# Antibody mutations against UMP kinase

The target is UMP kinase from Campylobacterota, an enzyme that phosphorylates UMP to UDP. The sequence used here may be a single domain of it.

Target sequence: MGSDLIIKATKVDGIYDKDPNKFKDAKKLDTLSYNDALIGDIEVMDDTAISLAKDNKLPIVVCNMFKKGNLLQVIKHQQGVFSMVK

The binder is an antibody Fv, starting from: VH: QVQLVQSGAEVRKPGASVTVSCKTSGYTFTKRRIVWVRQAPGQGLEWMGVILPEAGETYFAQKFKGRVTLTRDTSTSTVFMELSSLRSDDTAIYYCARDFAIGSDFDEEDNGDFWGQGTLVTVSS VL: DIVMTQSPLSLPVTPGEAASISCRSSQSLDGSPIPGLIDWYLQKPGQSPQLLIYLVSNRATGVPHRFSGSGSGTEFTLKISRVEAEDVGVYYCMQRSNTITFGQGTKVEIK

Predicted starting complex, target first:
Amino acid sequence: MGSDLIIKATKVDGIYDKDPNKFKDAKKLDTLSYNDALIGDIEVMDDTAISLAKDNKLPIVVCNMFKKGNLLQVIKHQQGVFSMVK
Amino acid sequence: QVQLVQSGAEVRKPGASVTVSCKTSGYTFTKRRIVWVRQAPGQGLEWMGVILPEAGETYFAQKFKGRVTLTRDTSTSTVFMELSSLRSDDTAIYYCARDFAIGSDFDEEDNGDFWGQGTLVTVSS
Amino acid sequence: DIVMTQSPLSLPVTPGEAASISCRSSQSLDGSPIPGLIDWYLQKPGQSPQLLIYLVSNRATGVPHRFSGSGSGTEFTLKISRVEAEDVGVYYCMQRSNTITFGQGTKVEIK
Repeated sequence: MGSDLIIKATKVDGIYDKDPNKFKDAKKLDTLSYNDALIGDIEVMDDTAISLAKDNKLPIVVCNMFKKGNLLQVIKHQQGVFSMVK
Repeated sequence: QVQLVQSGAEVRKPGASVTVSCKTSGYTFTKRRIVWVRQAPGQGLEWMGVILPEAGETYFAQKFKGRVTLTRDTSTSTVFMELSSLRSDDTAIYYCARDFAIGSDFDEEDNGDFWGQGTLVTVSS
Repeated sequence: DIVMTQSPLSLPVTPGEAASISCRSSQSLDGSPIPGLIDWYLQKPGQSPQLLIYLVSNRATGVPHRFSGSGSGTEFTLKISRVEAEDVGVYYCMQRSNTITFGQGTKVEIK
């Protein structure tokens, strides 16, 4: 049926270089590799969970649960606002 | 306050091994990665590898694979770097560091890079 | 591995003047994120390195506004708008796109 995904729900729209609630020029990082997160020290979730996702080739989606309709758009349509680790 | 305190200077002969310790304090040890960087006399910085302390997973620069081992002891919040088959060009200052974090959670107040004081390892015959 | 090449390697400066250090990567760093996964560090004499700029242009906490970073693709620049005596030391760029490598360093000193 559909592909399996790991979803990390956050209060912001994805992974950013700095806090987008404090800085209007914060930039969203749309796609990262697993190694960017593991080796490059970009905090997505617990390192063990990232390593397991990498080993099982499960994409990680980071999205804002508190944005109306966004989670549904991501899950059902692979649209909406999010960052991806793969 | 985050601190990384390294073990003292070491002298070794070629072919030997050396272990440098890095004791951390002031944060939750298992939540942040520890990197190792070295600097030969008069030279630049060289990234060696990283340990993810929760499960002890490690990654190394290609140059050091097979010679460097990173381990940790979570009960003492300490990381250990062992370099084997030492050569004279391994003479350097070795640093441990906890790098700052970028990400999706911005509630942390102690985000910044923190470095140990460095450990001189001298390899001479 | 991605090679990072800094220029100049030695930069004598007069206090109050601007300074500029460039860092060129052997491969484009324009993947995701854009413009790249590159940081700048300062190692003052006798000290451990310290972070100045992360992800091209973001100042680390406590870093004065006279430091700025820019660039994309293969070309990245650190600028100091008005050099102060405390700014002496060796400046390193570092890329962390999938792997980690440092540039060879730029020694900034007062002339």

The site is largely loops and short helices. It includes hydrophobic L38 and I39, an acidic stretch holding D41, E43, D46 and D47, and a loop through Y16 and D17. Binder residues carry H: for the heavy chain or L: for the light chain, and target residues have no prefix. Numbering is sequential along each chain.

All structures and effects here come from computation, not from experiment. Each mutant is compared with the baseline, the best design so far.

## H:L52E/L:P35V/L:N98A

What would you expect if H:L52E/L:P35V/L:N98A were applied to the binder? Expect weaker binding, likely.

In the baseline, H:L52 rests against L38 and D47, L:N98 hydrogen-bonds to S33 and D36, and L:P35 has no steady contact. The mutant cannot be placed reliably. Glutamate beside D47 may be repelled, but the mutations' effects cannot be separated.

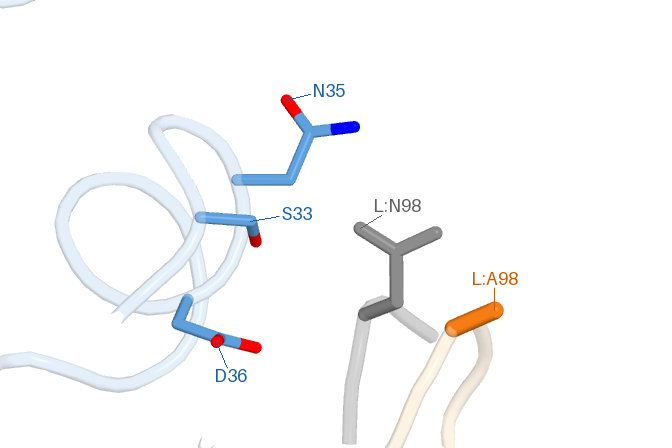
L:N98A is shown near target S33, N35 and D36, with the old side chain gray, the new one orange and target residues blue. In every panel, a dashed line is a polar contact in that particular model; the description keeps to bonds found in a majority of the models.

## H:I102V

Will the target be bound less tightly after H:I102V? No, about equally tightly, by prediction.

In CDR-H3, valine keeps isoleucine's packing against D17 and I42 and its backbone hydrogen bond with E43. The extra carbon seems dispensable, and the baseline stays.

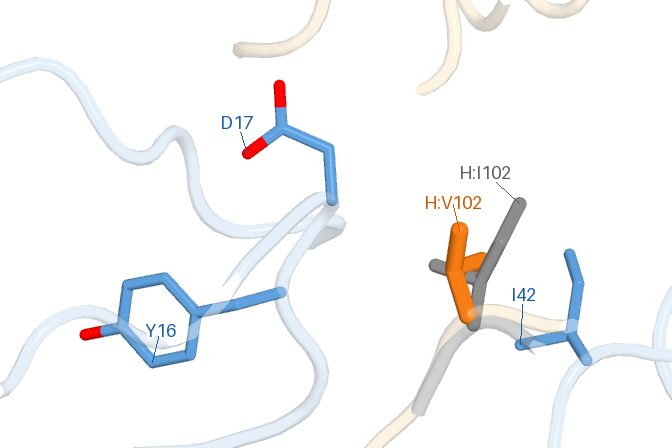
H:I102V is shown with target Y16, D17 and I42.

## H:A55I/L:G31V

Weaker or stronger: the binder with H:A55I/L:G31V? Stronger, as modelled.

In CDR-H2, H:A55 only grazes T48, whereas isoleucine lies against D47 and T48. In CDR-L1, valine reaches L29, where glycine has no steady contact. Both plausibly fill unused space, though neither can be credited alone. This pair is carried forward as the baseline.

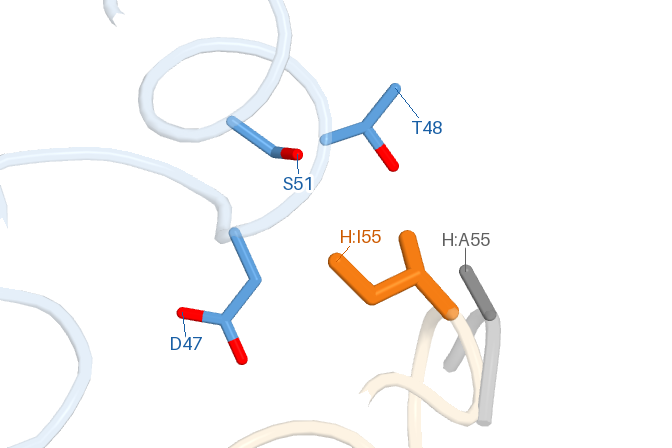
H:A55I is shown with target D47, T48 and S51.

## H:G103L/H:D105E/L:Y54Q

What verdict would you give H:G103L/H:D105E/L:Y54Q? Unfavourable; predicted binding goes down.

H:G103 makes a backbone hydrogen bond with Y16, which leucine trades for packing against E43. H:E105 keeps the salt bridge to K8, while framework L:Q54 loses tyrosine's faint contact with D17 and K18. CDR-H3 may need glycine's flexibility to reach Y16.

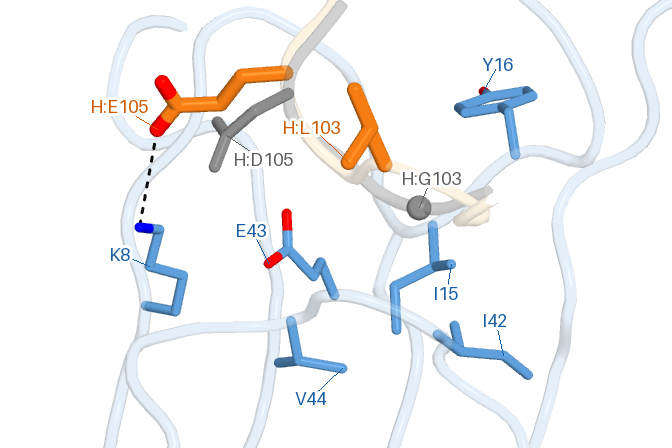
H:G103L and H:D105E are shown with target K8, I15, Y16, I42, E43 and V44.

## H:R33M/H:E54M/L:N98S

What would you expect from H:R33M/H:E54M/L:N98S? Expect much weaker binding, likely.

H:R33 in CDR-H1 forms salt bridges with D41 and D47 and hydrogen-bonds to the backbone of A37 and L38. Methionine can do neither. The mutant also replaces H:E54, which bonds to the D47 backbone despite nearby like charges, and shortens L:N98. No dependable pose emerges, and the lost arginine is the leading suspect.

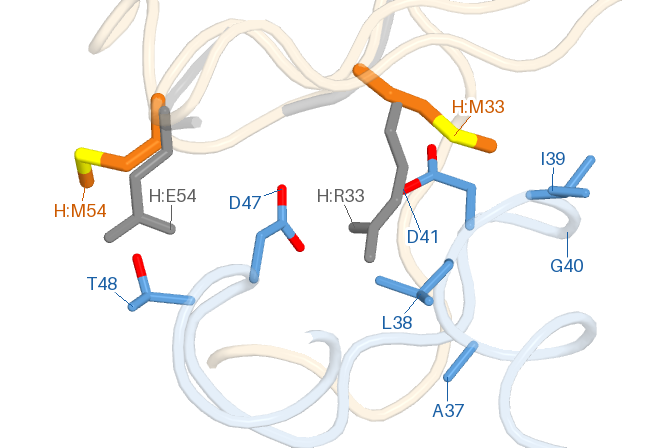
H:R33M and H:E54M, laid onto the earlier design's pose, are shown with target A37 through D41, D47 and T48.

## H:V50L

Will the target be bound less tightly after H:V50L? Yes, less tightly, in the prediction.

Valine and leucine both touch I39 from CDR-H2, so the contacts do not explain the drop.

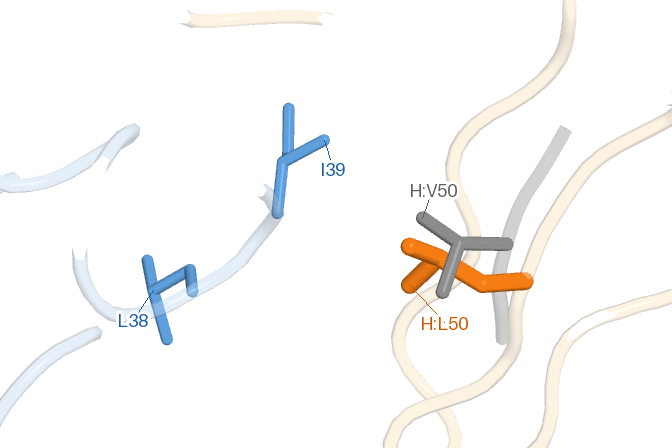
H:V50L is shown with target L38 and I39.

## L:S32W

Weaker or stronger: the binder with L:S32W? Predicted to be weaker.

This CDR-L1 serine hydrogen-bonds to D30 through both backbone and side chain. Tryptophan keeps the backbone bond and leans on D30, but its ring is apparently a poor exchange for a hydroxyl beside an aspartate.

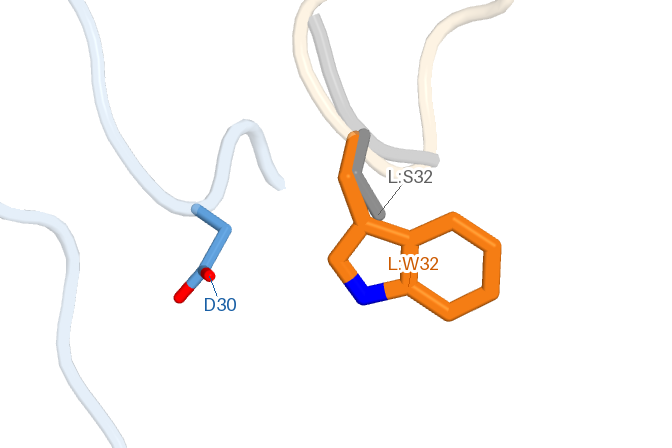
L:S32W is shown with target D30.

## H:R33Y/L:P33Q

What verdict would you give H:R33Y/L:P33Q? Very unfavourable; computed binding falls sharply.

L:P33 only brushes K27 through D30, whereas H:R33 bridges D41 and D47, which uncharged tyrosine cannot do. The mutant has no reliable pose. This again points to the arginine, although it is not changed alone.

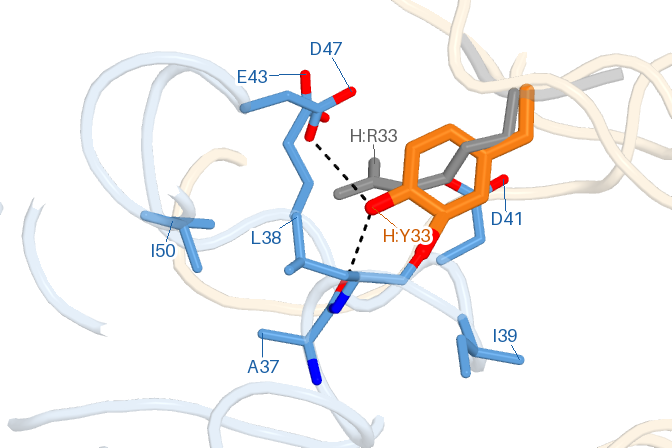
H:R33Y is shown with target A37, L38, I39, D41, E43, D47 and I50.

## L:R96D

What would you expect if L:R96D were applied? Expect far weaker binding, probably.

L:R96 in CDR-L3 lies against G40 and hydrogen-bonds to its backbone. Aspartate is shorter, cannot donate that bond, and brings negative charge toward an acidic stretch. Any of these could explain why the complex is no longer modelled with confidence.

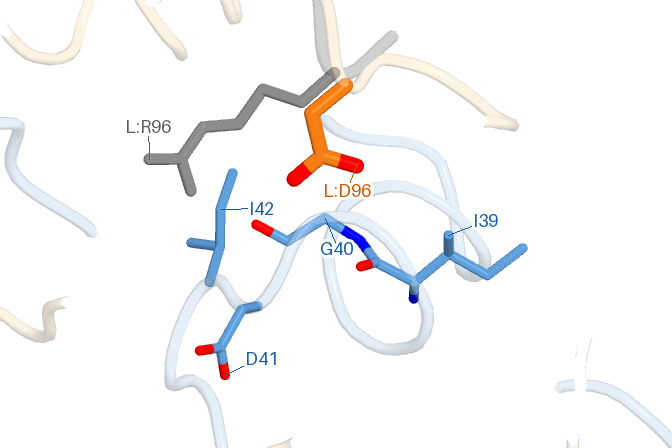
L:R96D, laid onto the earlier design's pose, is shown with target I39, G40, D41 and I42.

## L:L55E

Will the target be bound less tightly after L:L55E? Yes, far less tightly, by prediction.

The CDR-L2 leucine sits against D17. Glutamate would put a carboxylate next to that aspartate, and repulsion probably explains why no convincing pose is found.

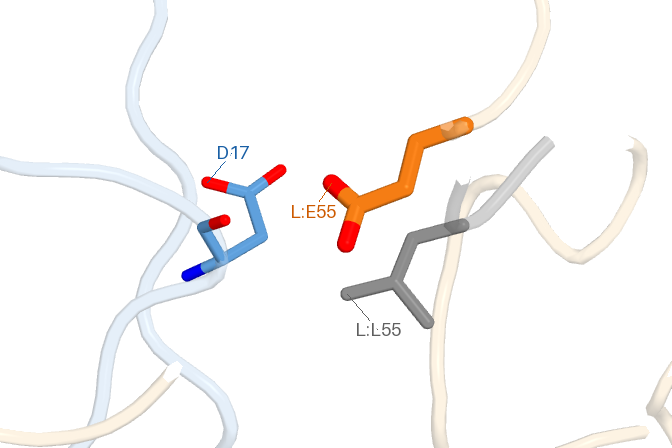
L:L55E is shown with target D17.

## H:L52E/H:S104L/L:I34M

Weaker or stronger: the binder with H:L52E/H:S104L/L:I34M? Much weaker, as computed.

In the baseline, H:L52 touches L38 and D47, H:S104 shares a backbone hydrogen bond with E43, and L:I34 contacts D17, K27 and L29. The mutant's placement is uncertain, as with the earlier H:L52E mutant. That casts suspicion on the glutamate without clearing the other mutations.

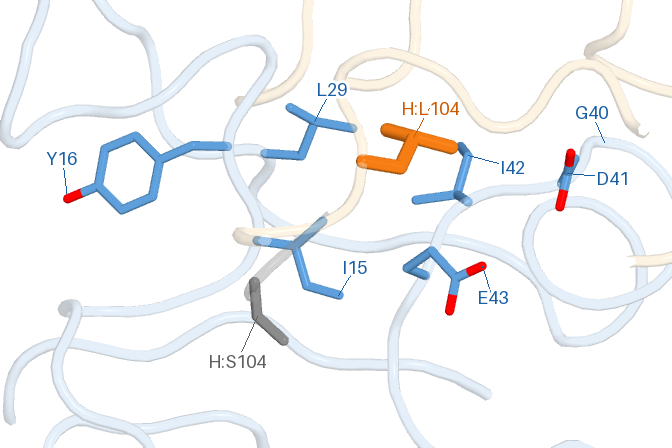
H:S104L, laid onto the earlier design's pose, is shown with target I15, Y16, L29 and G40 through E43.

## H:Y59W/L:N98G

What verdict would you give H:Y59W/L:N98G? Unfavourable; modelled binding goes down.

Tryptophan in CDR-H2 covers L38 and I39 as tyrosine does. Glycine in CDR-L3 keeps the backbone bond to D36 but loses asparagine's hydrogen bond to S33 and its contact with N35, which seems the likelier cost.

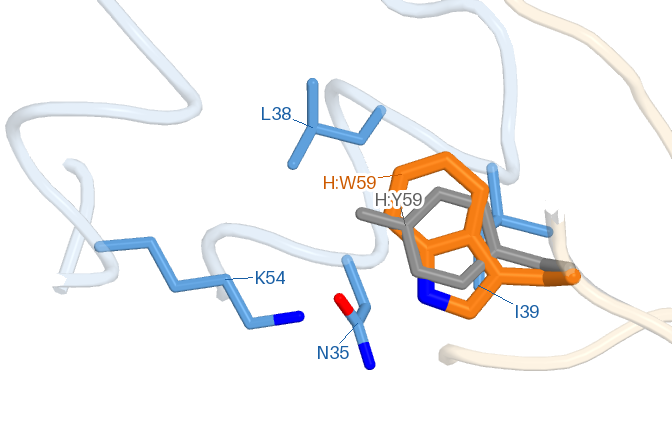
H:Y59W is shown with target N35, L38, I39 and K54.

## H:S104I

What would you expect from H:S104I? Expect stronger binding, probably.

Serine offers only a backbone hydrogen bond with E43. Isoleucine keeps it and nestles against K8, V12, I15 and V44. Covering this largely hydrophobic patch seems to outweigh the loss of the salt bridge between H:D105 and K8. Leucine appeared here only alongside other mutations, so the two cannot be fairly compared. H:S104I joins the baseline.

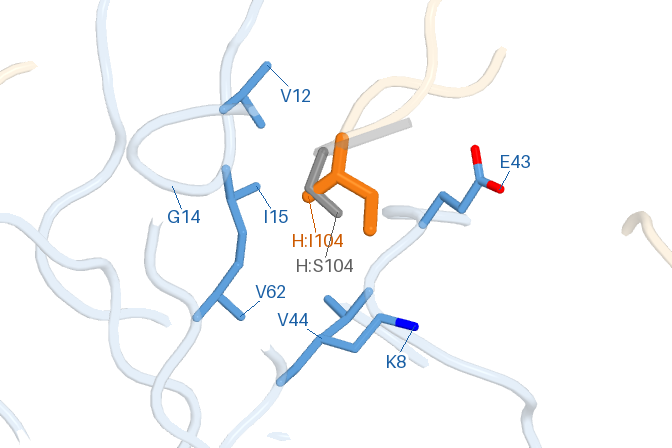
H:S104I is shown with target K8, V12, G14, I15, E43, V44 and V62.

## H:I102R

Will the target be bound less tightly after H:I102R? Yes, less tightly, as modelled.

Arginine keeps the contact with I42 and the backbone bond with E43, but leaves D17 and forms no salt bridge. Since valine is tolerated, this position seems to prefer a compact hydrophobic residue.

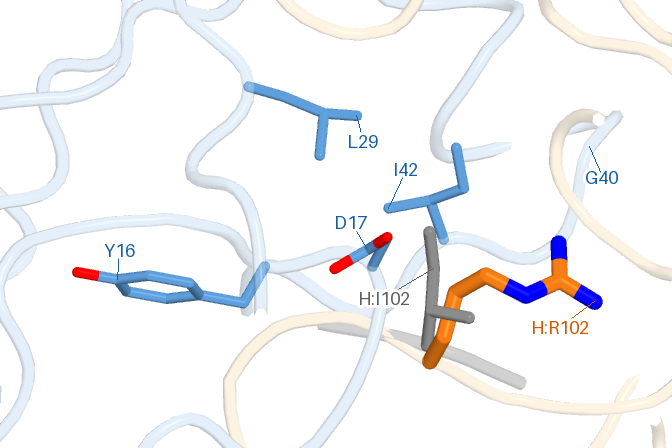
H:I102R is shown with target Y16, D17, L29, G40 and I42.

## H:R32S/H:Y59R/L:P35E

Weaker or stronger: the binder with H:R32S/H:Y59R/L:P35E? Predicted to be far weaker.

Serine gives up the salt bridge from H:R32 to D41. H:R59 still touches I39 and gains a hydrogen bond to N35, but puts positive charge near K54, tyrosine's hydrogen-bond partner. L:E35, like proline, makes no steady contact. H:R33 also shifts from A37 and L38 toward I39, so the damage may have several sources.

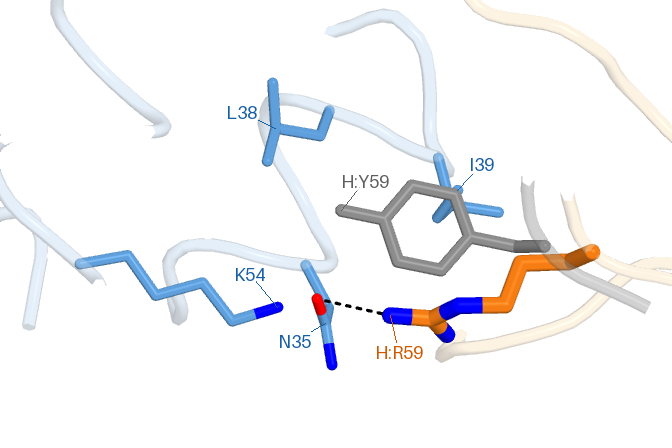
H:Y59R is shown with target N35, L38, I39 and K54.

## H:A101R/L:I34G/L:P35V

What verdict would you give H:A101R/L:I34G/L:P35V? Favourable; predicted binding goes up.

H:A101 merely touches D41, while arginine forms a salt bridge with it and also reaches E43. In CDR-L1, L:G34 gives up most of isoleucine's contacts, but L:V35 now meets K27 and L29, and L:V31 gains backbone hydrogen bonds with D30 and T31. Both the added charge and the resettled loop may help, despite some contacts lost elsewhere. All three mutations enter the baseline.

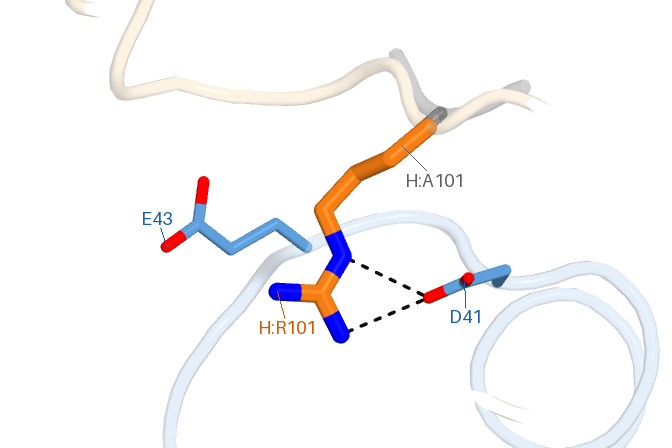
H:A101R is shown with target D41 and E43.

## L:S32D

What would you expect if L:S32D were applied? Expect weaker binding, likely.

In this baseline, serine hydrogen-bonds to the K28 backbone. Aspartate loses that bond and sets its charge beside D30. The backbone bonds of L:V31 and the H:R101 salt bridge also disappear. As with tryptophan, losing the small hydroxyl appears costly.

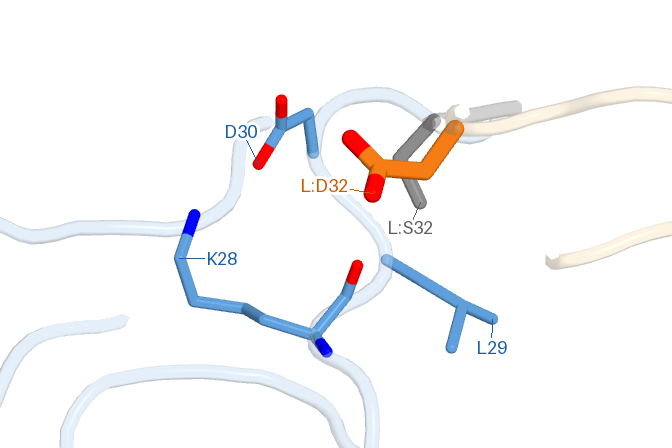
L:S32D is shown with target K28, L29 and D30.

## The resulting design

The best design carries H:A55I/H:A101R/H:S104I/L:G31V/L:I34G/L:P35V. It has a confidently modelled interface and is predicted to bind far better than the start.

Final sequence: VH: QVQLVQSGAEVRKPGASVTVSCKTSGYTFTKRRIVWVRQAPGQGLEWMGVILPEIGETYFAQKFKGRVTLTRDTSTSTVFMELSSLRSDDTAIYYCARDFRIGIDFDEEDNGDFWGQGTLVTVSS VL: DIVMTQSPLSLPVTPGEAASISCRSSQSLDVSPGVGLIDWYLQKPGQSPQLLIYLVSNRATGVPHRFSGSGSGTEFTLKISRVEAEDVGVYYCMQRSNTITFGQGTKVEIK

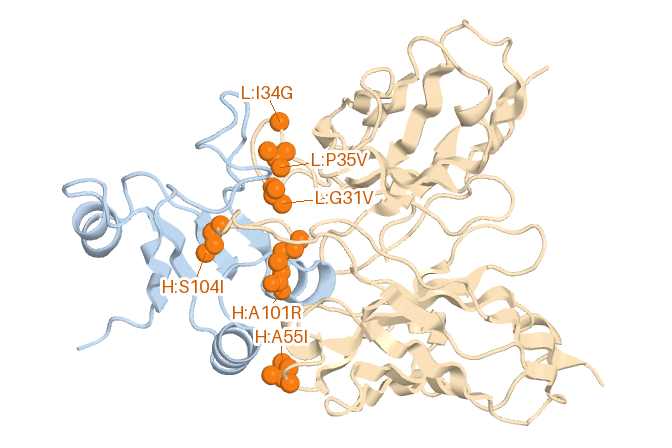
The final complex is shown with the target pale blue, the binder pale orange and side chains that differ from the start as orange spheres.

## What this target wants

The predictions favor arginines facing the acidic stretch: H:R33 at D41 and D47, H:R32 and H:R101 at D41, and L:R96 at the G40 backbone. Of these, only L:R96 is changed in isolation.

They also favor well-fitted hydrophobic side chains. H:I104 meets V12 and I15, isoleucine or valine at H:102 meets I42, and H:V50, H:L52 and H:Y59 gather around L38 and I39. L:L55 lies against D17, while H:I55, L:V31 and L:V35 extend the contact surface. Hydrogen bonds from H:G103, L:S32 and L:N98 appear worth keeping.

The predictions argue against new acidic residues near D17, D30 or the stretch from D41 to D47, against arginine at H:102 or beside K54, and against extra bulk at H:50 or L:32.